The target was a YceI family protein from Chitinophagaceae.

Target sequence: MKRTSLSLTATIIGIMAMTACKRNANETSGRNTDTINYSLNAGSVIEWKGIMRQGYNSGSFDIDNSNIETKNGIVTSGTITIPISSIKNYNLPDSALKEQLLHHLKSADFFNLAVYPTATFRIRQVQPYTGGDSINPTAKANCLVDGSFTMLGKTNPVTFPAYIHFSGEQMEIAAFFTIDRTKWGMTYASDSSAGLFIYKDVALRMAVNARRK

Starting binder sequence: MREEAIDYLRKMLEIIEKYLDNPADVNFEEFLEFLREAAKNPELRKLVAALQSIMVEIWFFRDEKSDEEIRELFEKLRKLVEEKLEKILKKK

Computed backbone of the complex, before any changes:
Amino acid sequence: MKRTSLSLTATIIGIMAMTACKRNANETSGRNTDTINYSLNAGSVIEWKGIMRQGYNSGSFDIDNSNIETKNGIVTSGTITIPISSIKNYNLPDSALKEQLLHHLKSADFFNLAVYPTATFRIRQVQPYTGGDSINPTAKANCLVDGSFTMLGKTNPVTFPAYIHFSGEQMEIAAFFTIDRTKWGMTYASDSSAGLFIYKDVALRMAVNARRK
Amino acid sequence: MREEAIDYLRKMLEIIEKYLDNPADVNFEEFLEFLREAAKNPELRKLVAALQSIMVEIWFFRDEKSDEEIRELFEKLRKLVEEKLEKILKKK
């Protein structure tokens, strides 16, 4: 008898964890098996930090013409398109310095905008937070996103924890992760013996706000 | 492979404890690079993705969140590593 309430508590917690990152069945009433598409709203952004030996630069990209698809209340696919021309710098104090940095970042040393105008993330699989051996530990993260990222004409797998939340006809994705830029061939200043050294790791924040079509 | 994973996990705990003691001394670049190397071990790949996510979240929000909120994120890092280490040590 004494252990029954503890067992019930554990069961309830387990059930809630198993439904994380899924649209509530009541919110999808009537057609839970349908494919639902979401279009991105204004305010969606990718933020970046590029790391140098003596500090960092930060900024953003817009997200454009992106669609996210759900089936049975779970994200099953999606394409997030990032126009390279939308790159912005946050931290430099002078507009001439900002323009100089952004010009260099758009050049063949980095994004090579003239040849590769977009970067694209394609969602392949989203898995709910499972507890136990789970790697989704933040207060917000409730799933693991697996997909492919295409940049500079090269495609590599990327996996990261994310927070995915559905409310009415809205959906939100929030994620924080890193990439190794050299896996896409972006190798400028990646040799630590050079005078200018830029770390291989790029820190990224993804903030997606989308609305049901 | 298993012993290598244990060595990485113990080093992660040592680093995270230093960050909890001295949050101003956090070196995001060095820890993120360390985590990238640790991820080459298949046992650690999923854990490292979670740790990288938290470290990046701390970095993006360090100036916007309270000291207590940031400490909570560092404590989550420690808890994840401790849980993984405990699980590996009990594995047969």

Every structure and binding outcome that follows was estimated by computation, and none has been measured.

## Candidate 1: Ala50Gly

With Ala50Gly, predicted binding improved over the starting design. Ala50, in the binder's third helix, had rested against Pro137 in a target loop. The glycine gave up that contact and formed a backbone hydrogen bond to the target's Tyr129. The binder settled differently, bringing its Ala49 against the target's Pro161 and its Trp59 backbone into a hydrogen bond with the target's Lys49. Removing the methyl group may have allowed a closer approach. This became the running best.

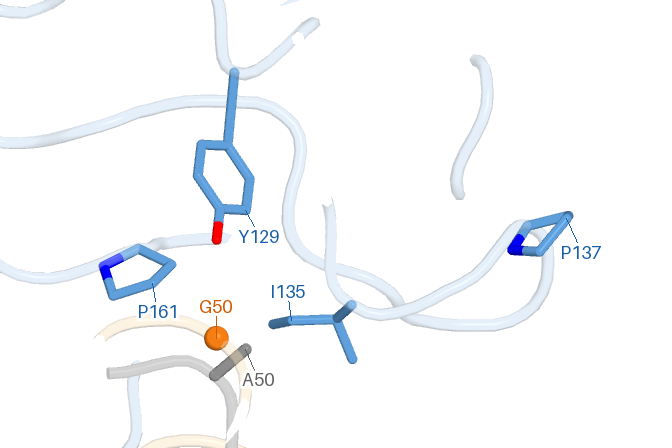
Ala50Gly near the target's Tyr129, Pro137 and Pro161, with the old side chain in gray, the new in orange and target residues in blue. Here and below, any dashes link polar atoms that lie close in one sampled model; the text counts only contacts that most of the models share.

## Candidate 2: Lys76Glu

We assessed Lys76Glu, and in the predictions it underperformed the running best. This position in the binder's fourth helix only grazed the target's Asn136, whether it held lysine or glutamate. The charge reversal came with a change in the binder's placement, but the contacts did not explain the loss. Lysine stayed.

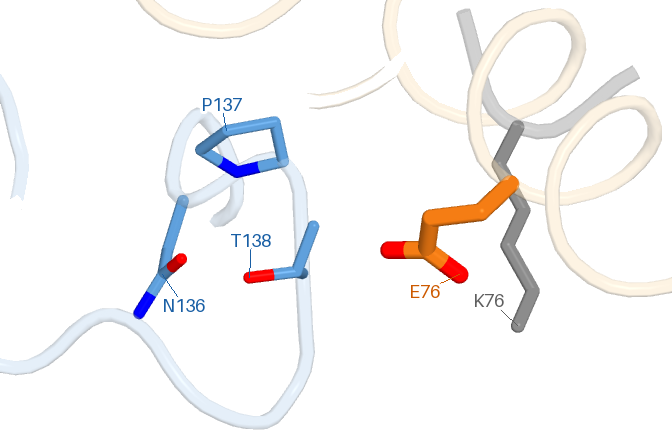
Lys76Glu beside the target's Asn136, Pro137 and Thr138.

## Candidate 3: Glu33Asp + Phe60Leu

Computationally, the binder carrying Glu33Asp + Phe60Leu bound far less favorably than the running best. Phe60, in the third helix, had lain across a broad patch of target strands: Glu47, Trp48, Lys49, Phe176, Ala203, Leu204 and Arg205. The smaller leucine lost Glu47, Trp48 and Leu204.

In the second helix, Glu33 had skimmed the target's Asp201. As the binder moved, Asp33 hydrogen-bonded to the target's Tyr199 but sat near Asp201's negative charge. Either reduced coverage or repulsion could have been responsible, and both mutations were dropped.

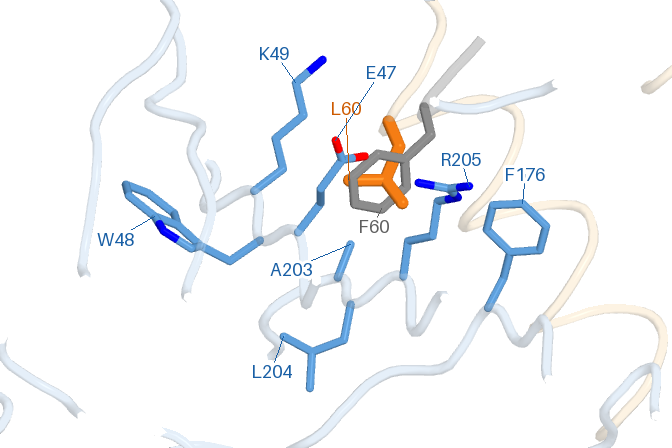
Phe60Leu among the target's Glu47, Trp48, Lys49, Phe176 and Arg205.

## Candidate 4: Pro23Leu

The Pro23Leu variant was compared with the running best, and its predicted binding was judged worse. Neither residue at this binder loop position kept a lasting contact with the target. The binder nevertheless moved, and its Glu29 gained a hydrogen bond to the target's Tyr199. The contacts left the decline unexplained, though proline may have helped shape the loop. It was retained.

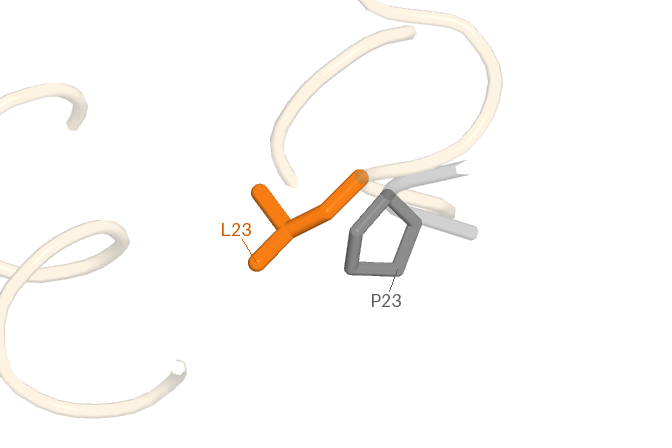
Pro23Leu, with no target residue close enough to be drawn.

## Candidate 5: Glu29Met + Leu32Tyr + Phe60Trp + Phe61Val

Our calculations indicated that Glu29Met + Leu32Tyr + Phe60Trp + Phe61Val disfavored complex formation. In the second helix, Met29 kept glutamate's contacts with the target's Ile51 and Tyr199, while Tyr32 turned a glancing contact with the target's Thr178 into a hydrogen bond. In the third, Trp60 reached the same patch as phenylalanine, but Val61 lost Phe61's hold on the target's Leu6 and Phe176.

The repositioned binder also lost the Trp59 backbone bond to the target's Lys49. These losses may have outweighed the new bond, but no mutation could be singled out, and none was kept.

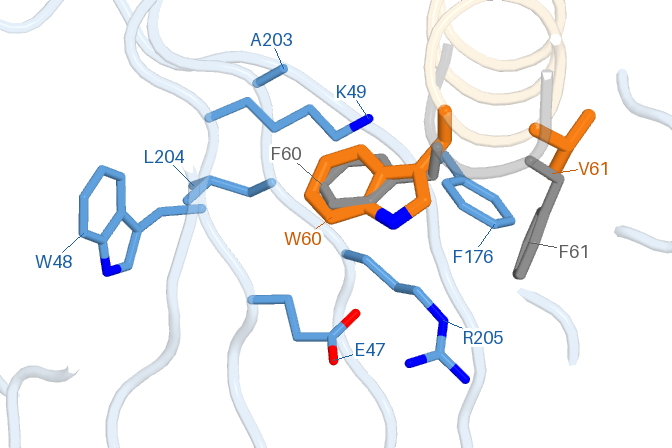
Phe60Trp + Phe61Val near the target's Trp48, Lys49, Phe176 and Arg205.

## Candidate 6: Val56Ala + Leu73Lys

With Val56Ala + Leu73Lys, predicted binding improved greatly. Val56, in the third helix, had pressed against the target's Phe176, Phe177 and Ala203, and alanine touched only the phenylalanines. Position 73, in the fourth helix, stayed off the target before and after.

The binder reseated itself. Its Glu29 left the target's Ile51 for a salt bridge with Arg53 and contact with Phe197, and its Leu32 met the target's Tyr199. A smaller residue at 56 plausibly let the helix fit better against the strands, although Lys73 may have contributed indirectly. Both mutations entered the running best.

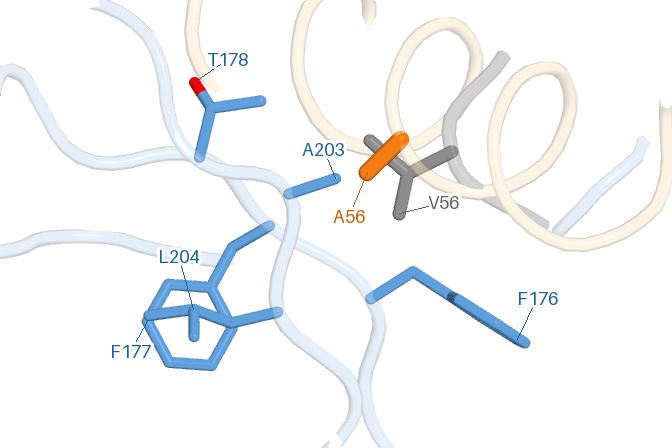
Val56Ala facing the target's Phe176, Phe177 and Ala203.

## Candidate 7: Phe28His

We assessed Phe28His, and its modelled binding fell short of the running best. Both rings, in the second helix, merely brushed the target's Tyr199. Nearby, however, the binder's Glu29 lost its salt bridge to the target's Arg53, and its Leu32 lost Tyr199. The more polar histidine may have supported this stretch of helix less well. Phenylalanine remained.

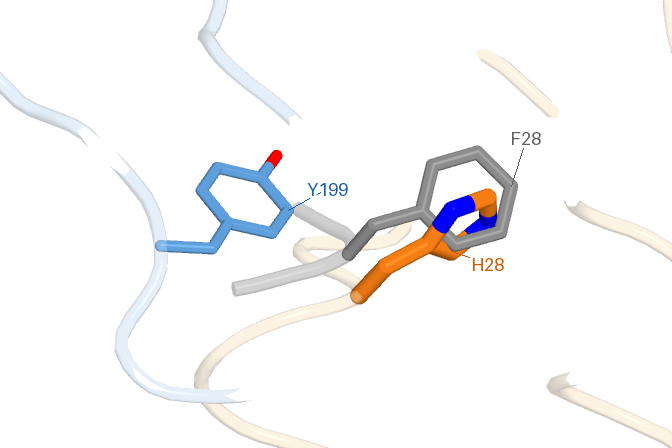
Phe28His next to the target's Tyr199.

## Candidate 8: Glu29Phe + Ser53Met + Ala56Trp + Phe60Leu

Computationally, the binder carrying Glu29Phe + Ser53Met + Ala56Trp + Phe60Leu bound far less favorably than the running best. It could not be placed reliably on the target, so its new contacts were unknown.

The mutations removed the charge that Glu29 had paired with the target's Arg53, and the hydroxyl of Ser53, which had hydrogen-bonded to the target's Phe176 backbone. They also put a bulky ring where alanine had sufficed and shrank the wide-reaching Phe60. Any of these could have disrupted the fit, and all were discarded.

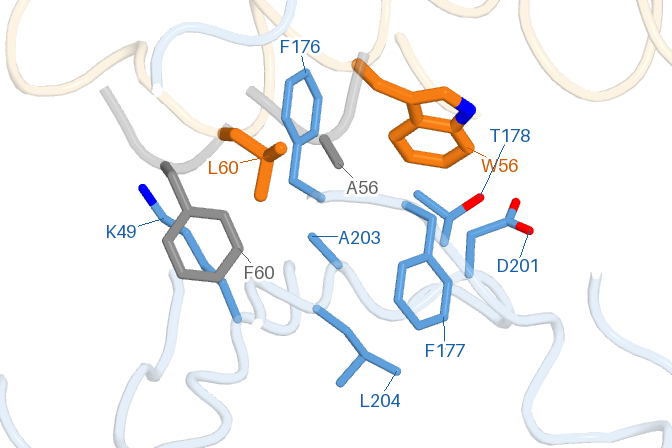
Phe60Leu + Ala56Trp near the target's Lys49, Phe176, Phe177 and Ala203.

## Candidate 9: Arg36Tyr + Ala56Tyr

The Arg36Tyr + Ala56Tyr variant was compared with the running best, and its predicted binding was judged far worse. No dependable arrangement of the complex emerged. Arg36, in the second helix, had formed salt bridges with the target's Asp180 and Asp201, which a neutral tyrosine could not replace. Tyrosine at 56 may also have crowded the target's Phe176 and Phe177. The two effects could not be separated, and neither mutation was kept.

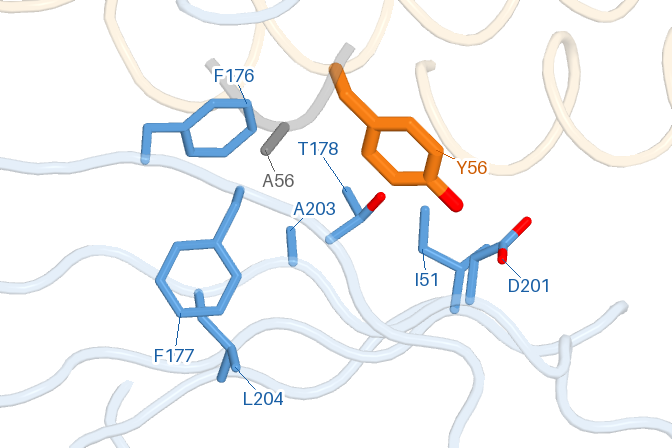
Ala56Tyr near the target's Phe176, Phe177, Thr178 and Ala203.

## Candidate 10: Arg45Lys

Our calculations indicated that Arg45Lys was roughly neutral toward complex formation. Arg45, in the third helix, had made a salt bridge with the target's Asp146 and a hydrogen bond with its Thr159. The shorter lysine kept only a faint contact with Thr159. That suggested these polar links added little, perhaps because water competes well for such groups. The running best kept arginine.

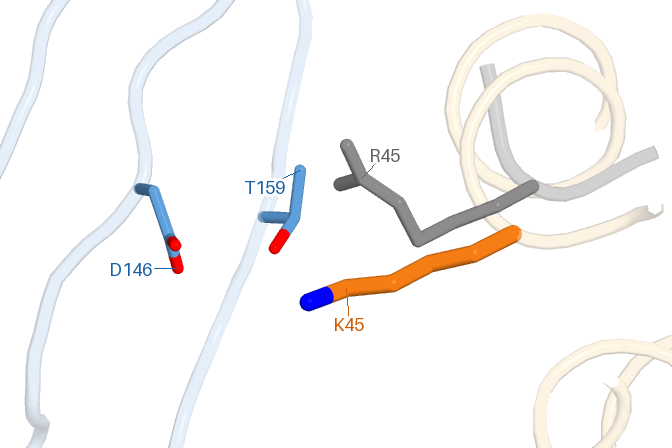
Arg45Lys beside the target's Asp146 and Thr159.

## Candidate 11: Arg36Met + Glu57Asp

With Arg36Met + Glu57Asp, predicted binding suffered badly, and the binder's position became uncertain. Methionine offered a long side chain, but no charge for the target's Asp180 and Asp201. Glu57, in the third helix, had leaned on the target's Phe176; aspartate is shorter and less suited to a helix. Losing arginine was a plausible cause, though not an isolated one. Both mutations were set aside.

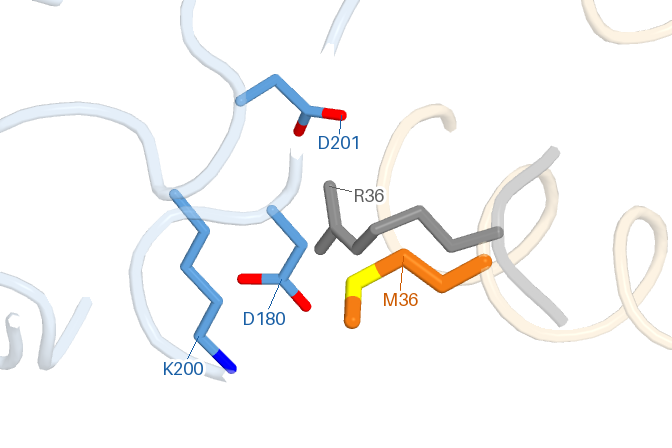
Arg36Met, laid onto the earlier design's pose, near the target's Asp180, Lys200 and Asp201.

## Candidate 12: Arg36Asp + Gly50Tyr + Glu57Asp + Trp59Leu

We assessed Arg36Asp + Gly50Tyr + Glu57Asp + Trp59Leu, and in the predictions it greatly underperformed the running best, with no trustworthy placement. Asp36 put a negative charge where arginine had faced the target's aspartates. Tyr50 added bulk where glycine had just cleared the target's Tyr129 and Pro161, and Asp57 again shortened a contact residue. Leu59 removed the ring that had lain against the target's Ile51, Tyr199 and Ala203. Repulsion, crowding and lost surface were all possible causes, and nothing was carried forward.

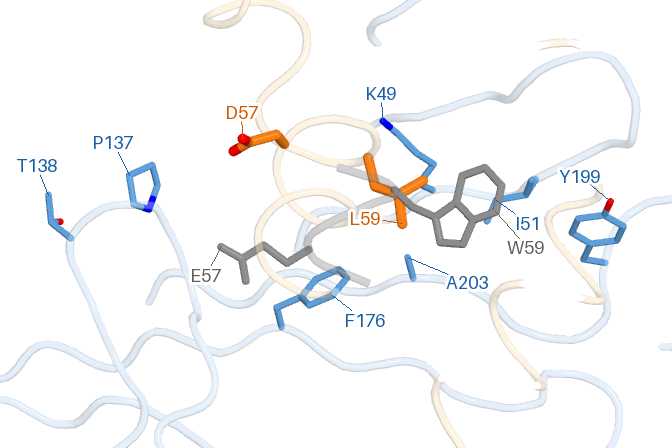
Trp59Leu + Glu57Asp near the target's Lys49, Ile51, Phe176 and Tyr199.

## Candidate 13: Phe60His

Computationally, the binder carrying Phe60His bound less favorably than the running best. Histidine still touched the target's Glu47, Phe176 and Arg205, but lost Trp48, Lys49, Ala203 and Leu204. Because this mutation came alone, it directly tested position 60. The smaller, more polar ring apparently covered the strands less effectively, and it was not adopted.

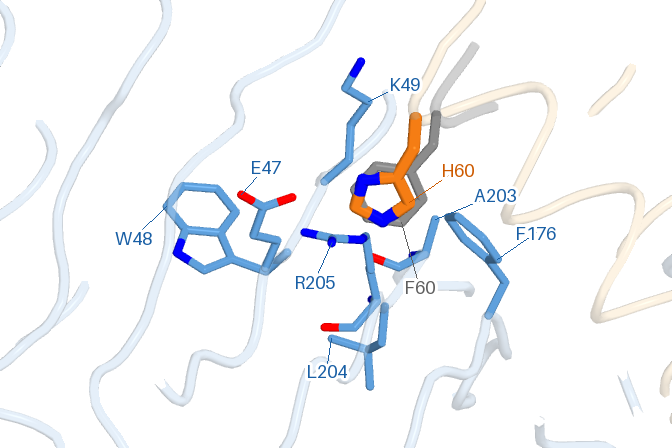
Phe60His among the target's Glu47, Trp48, Lys49, Phe176 and Arg205.

## Candidate 14: Phe60Tyr

The Phe60Tyr variant was compared with the running best, and its predicted binding was judged far worse. Tyrosine kept the target's Lys49, Phe176 and Ala203, and made a backbone hydrogen bond to Lys49, but lost Glu47, Trp48, Leu204 and Arg205. The binder moved, its Glu29 losing the salt bridge to the target's Arg53 while its Glu33 gained one to the target's Lys200. The added hydroxyl probably could not be accommodated where phenylalanine sat, so Phe60 stayed.

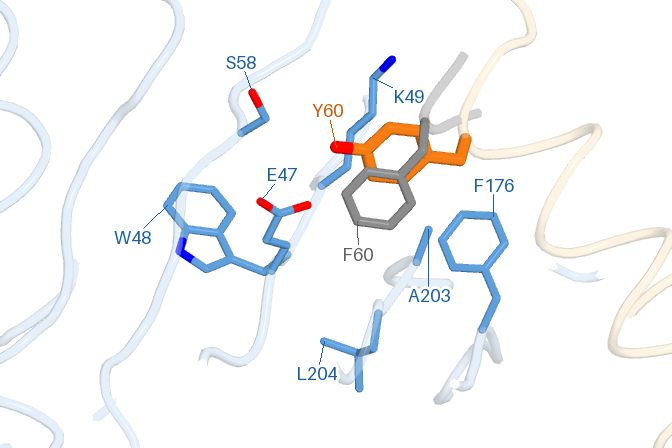
Phe60Tyr near the target's Trp48, Lys49, Phe176 and Ala203.

## Candidate 15: Leu32Phe + Lys46Arg + Lys76Arg + Lys87Ile

Our calculations indicated that Leu32Phe + Lys46Arg + Lys76Arg + Lys87Ile favored complex formation. Phe32 kept leucine's contact with the target's Asp201 and traded Tyr199 for Ile51 and Thr178. Arg46, in the third helix, stayed against the target's Leu144 and added a hydrogen bond to its Pro128 backbone. Arg76 rested on the target's Pro137, which lysine had only grazed. Position 87, in the fourth helix, made no lasting contact either way.

The binder's Phe60 gained a backbone hydrogen bond to the target's Lys49, while the salt bridges to the target's Arg53 and Asp180 disappeared. Better packing and backbone bonding may have outweighed those losses. All four mutations joined the running best, with the credit undivided.

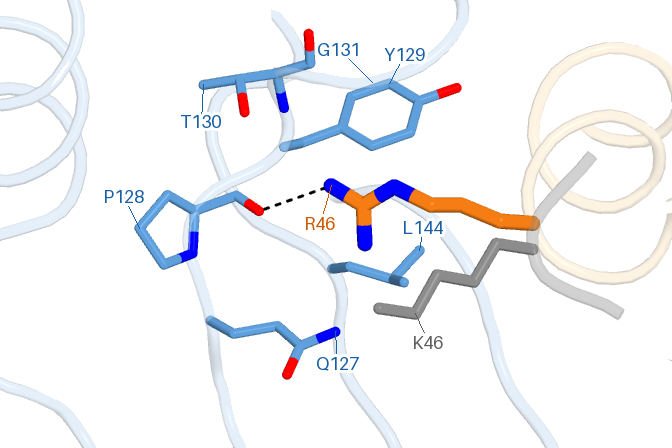
Lys46Arg near the target's Pro128, Tyr129 and Leu144.

## Candidate 16: Glu30Asn + Arg46Pro

With Glu30Asn + Arg46Pro, predicted binding suffered. Asn30, in the second helix, lost glutamate's slight contact with the target's Tyr199. Pro46 still touched the target's Leu144, but exchanged the bond to Pro128 for a backbone bond to Tyr129. The binder moved, and its Phe32 left the target's Thr178 and met Tyr199. Proline may have strained the third helix, although it was not tested alone. Neither mutation was kept.

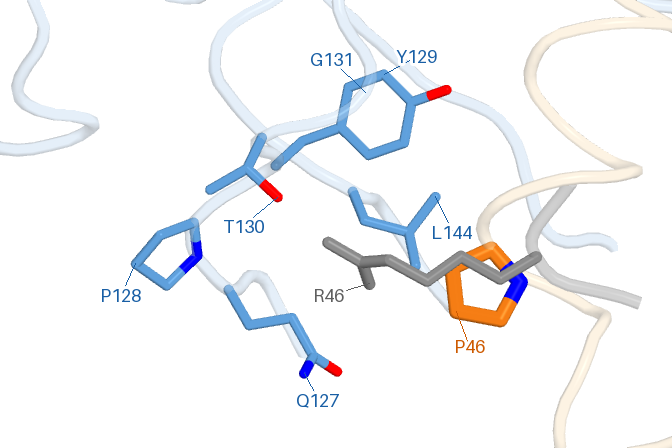
Arg46Pro near the target's Pro128, Tyr129 and Leu144.

## Candidate 17: Glu29Asp + Phe32Asn

We assessed Glu29Asp + Phe32Asn, and in the predictions it performed like the running best. Both positions lost the target's Ile51, and position 32 also lost Thr178. Instead, Asp29 hydrogen-bonded to the backbone of the target's Lys200 and Asp201, despite the latter's like charge, and Asn32 hydrogen-bonded to Asp201. In the altered arrangement, the binder's Asp63 formed a salt bridge with the target's Lys49. Polar contacts seemed to offset the lost packing, and the running best stood.

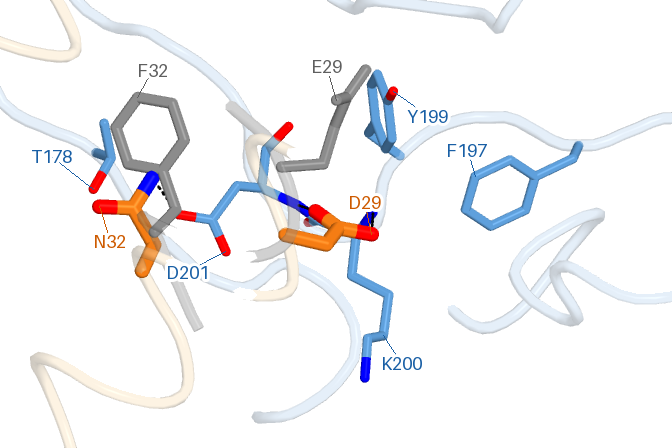
Glu29Asp + Phe32Asn, with the old binder laid onto the new pose, near the target's Thr178, Tyr199, Lys200 and Asp201.

## The final design

The best design overall was candidate 15, which had accumulated Leu32Phe + Lys46Arg + Ala50Gly + Val56Ala + Leu73Lys + Lys76Arg + Lys87Ile. Its interface was modelled with confidence, and its predicted binding was far better than that of the starting design.

Final binder sequence: MREEAIDYLRKMLEIIEKYLDNPADVNFEEFFEFLREAAKNPELRRLVAGLQSIMAEIWFFRDEKSDEEIREKFERLRKLVEEKLEIILKKK

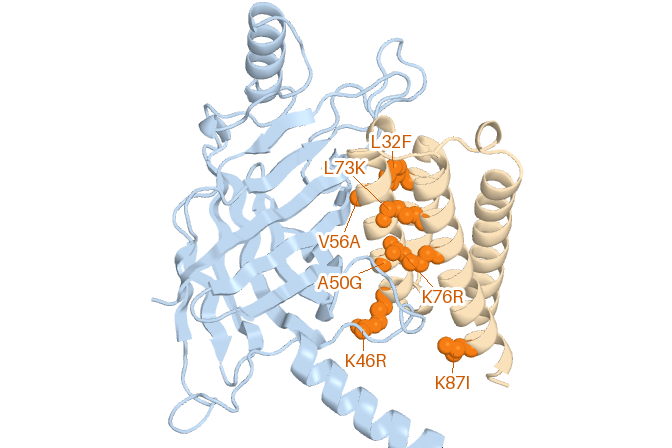
The whole final complex, with the target in pale blue, the binder in pale orange and side chains that differ from the start as orange spheres.

The predictions favored a third helix fitted closely against the target's strands. Binder position 60 did best as phenylalanine, spanning the patch around the target's Trp48, Phe176 and Arg205. Histidine and tyrosine each lowered predicted binding alone, and leucine and tryptophan appeared only in losing combinations. Small residues were favored nearby: glycine at 50 on direct evidence, and alanine at 56 as part of a pair. The binder's Ser53 and Trp59 bonded to the target backbone, and its Glu57 and Phe61 flanked the target's Phe176, though none was tested alone.

On the second helix, the predictions favored Arg36 facing the target's Asp201; every candidate that replaced it fared far worse, always alongside other mutations. Binder positions 29 and 32 accepted either packing or hydrogen bonding, and position 45 tolerated lysine. Arginines at 46 and 76 met the target's loop at Pro128 and Pro137 in the best combination.

The predictions argued against bulk at binder positions 50 and 56, loss of the positive charge at 36, glutamate at 76 and possibly proline at 46. They also favored leaving the binder's Pro23 and Phe28 in place, even though these made little or no contact with the target.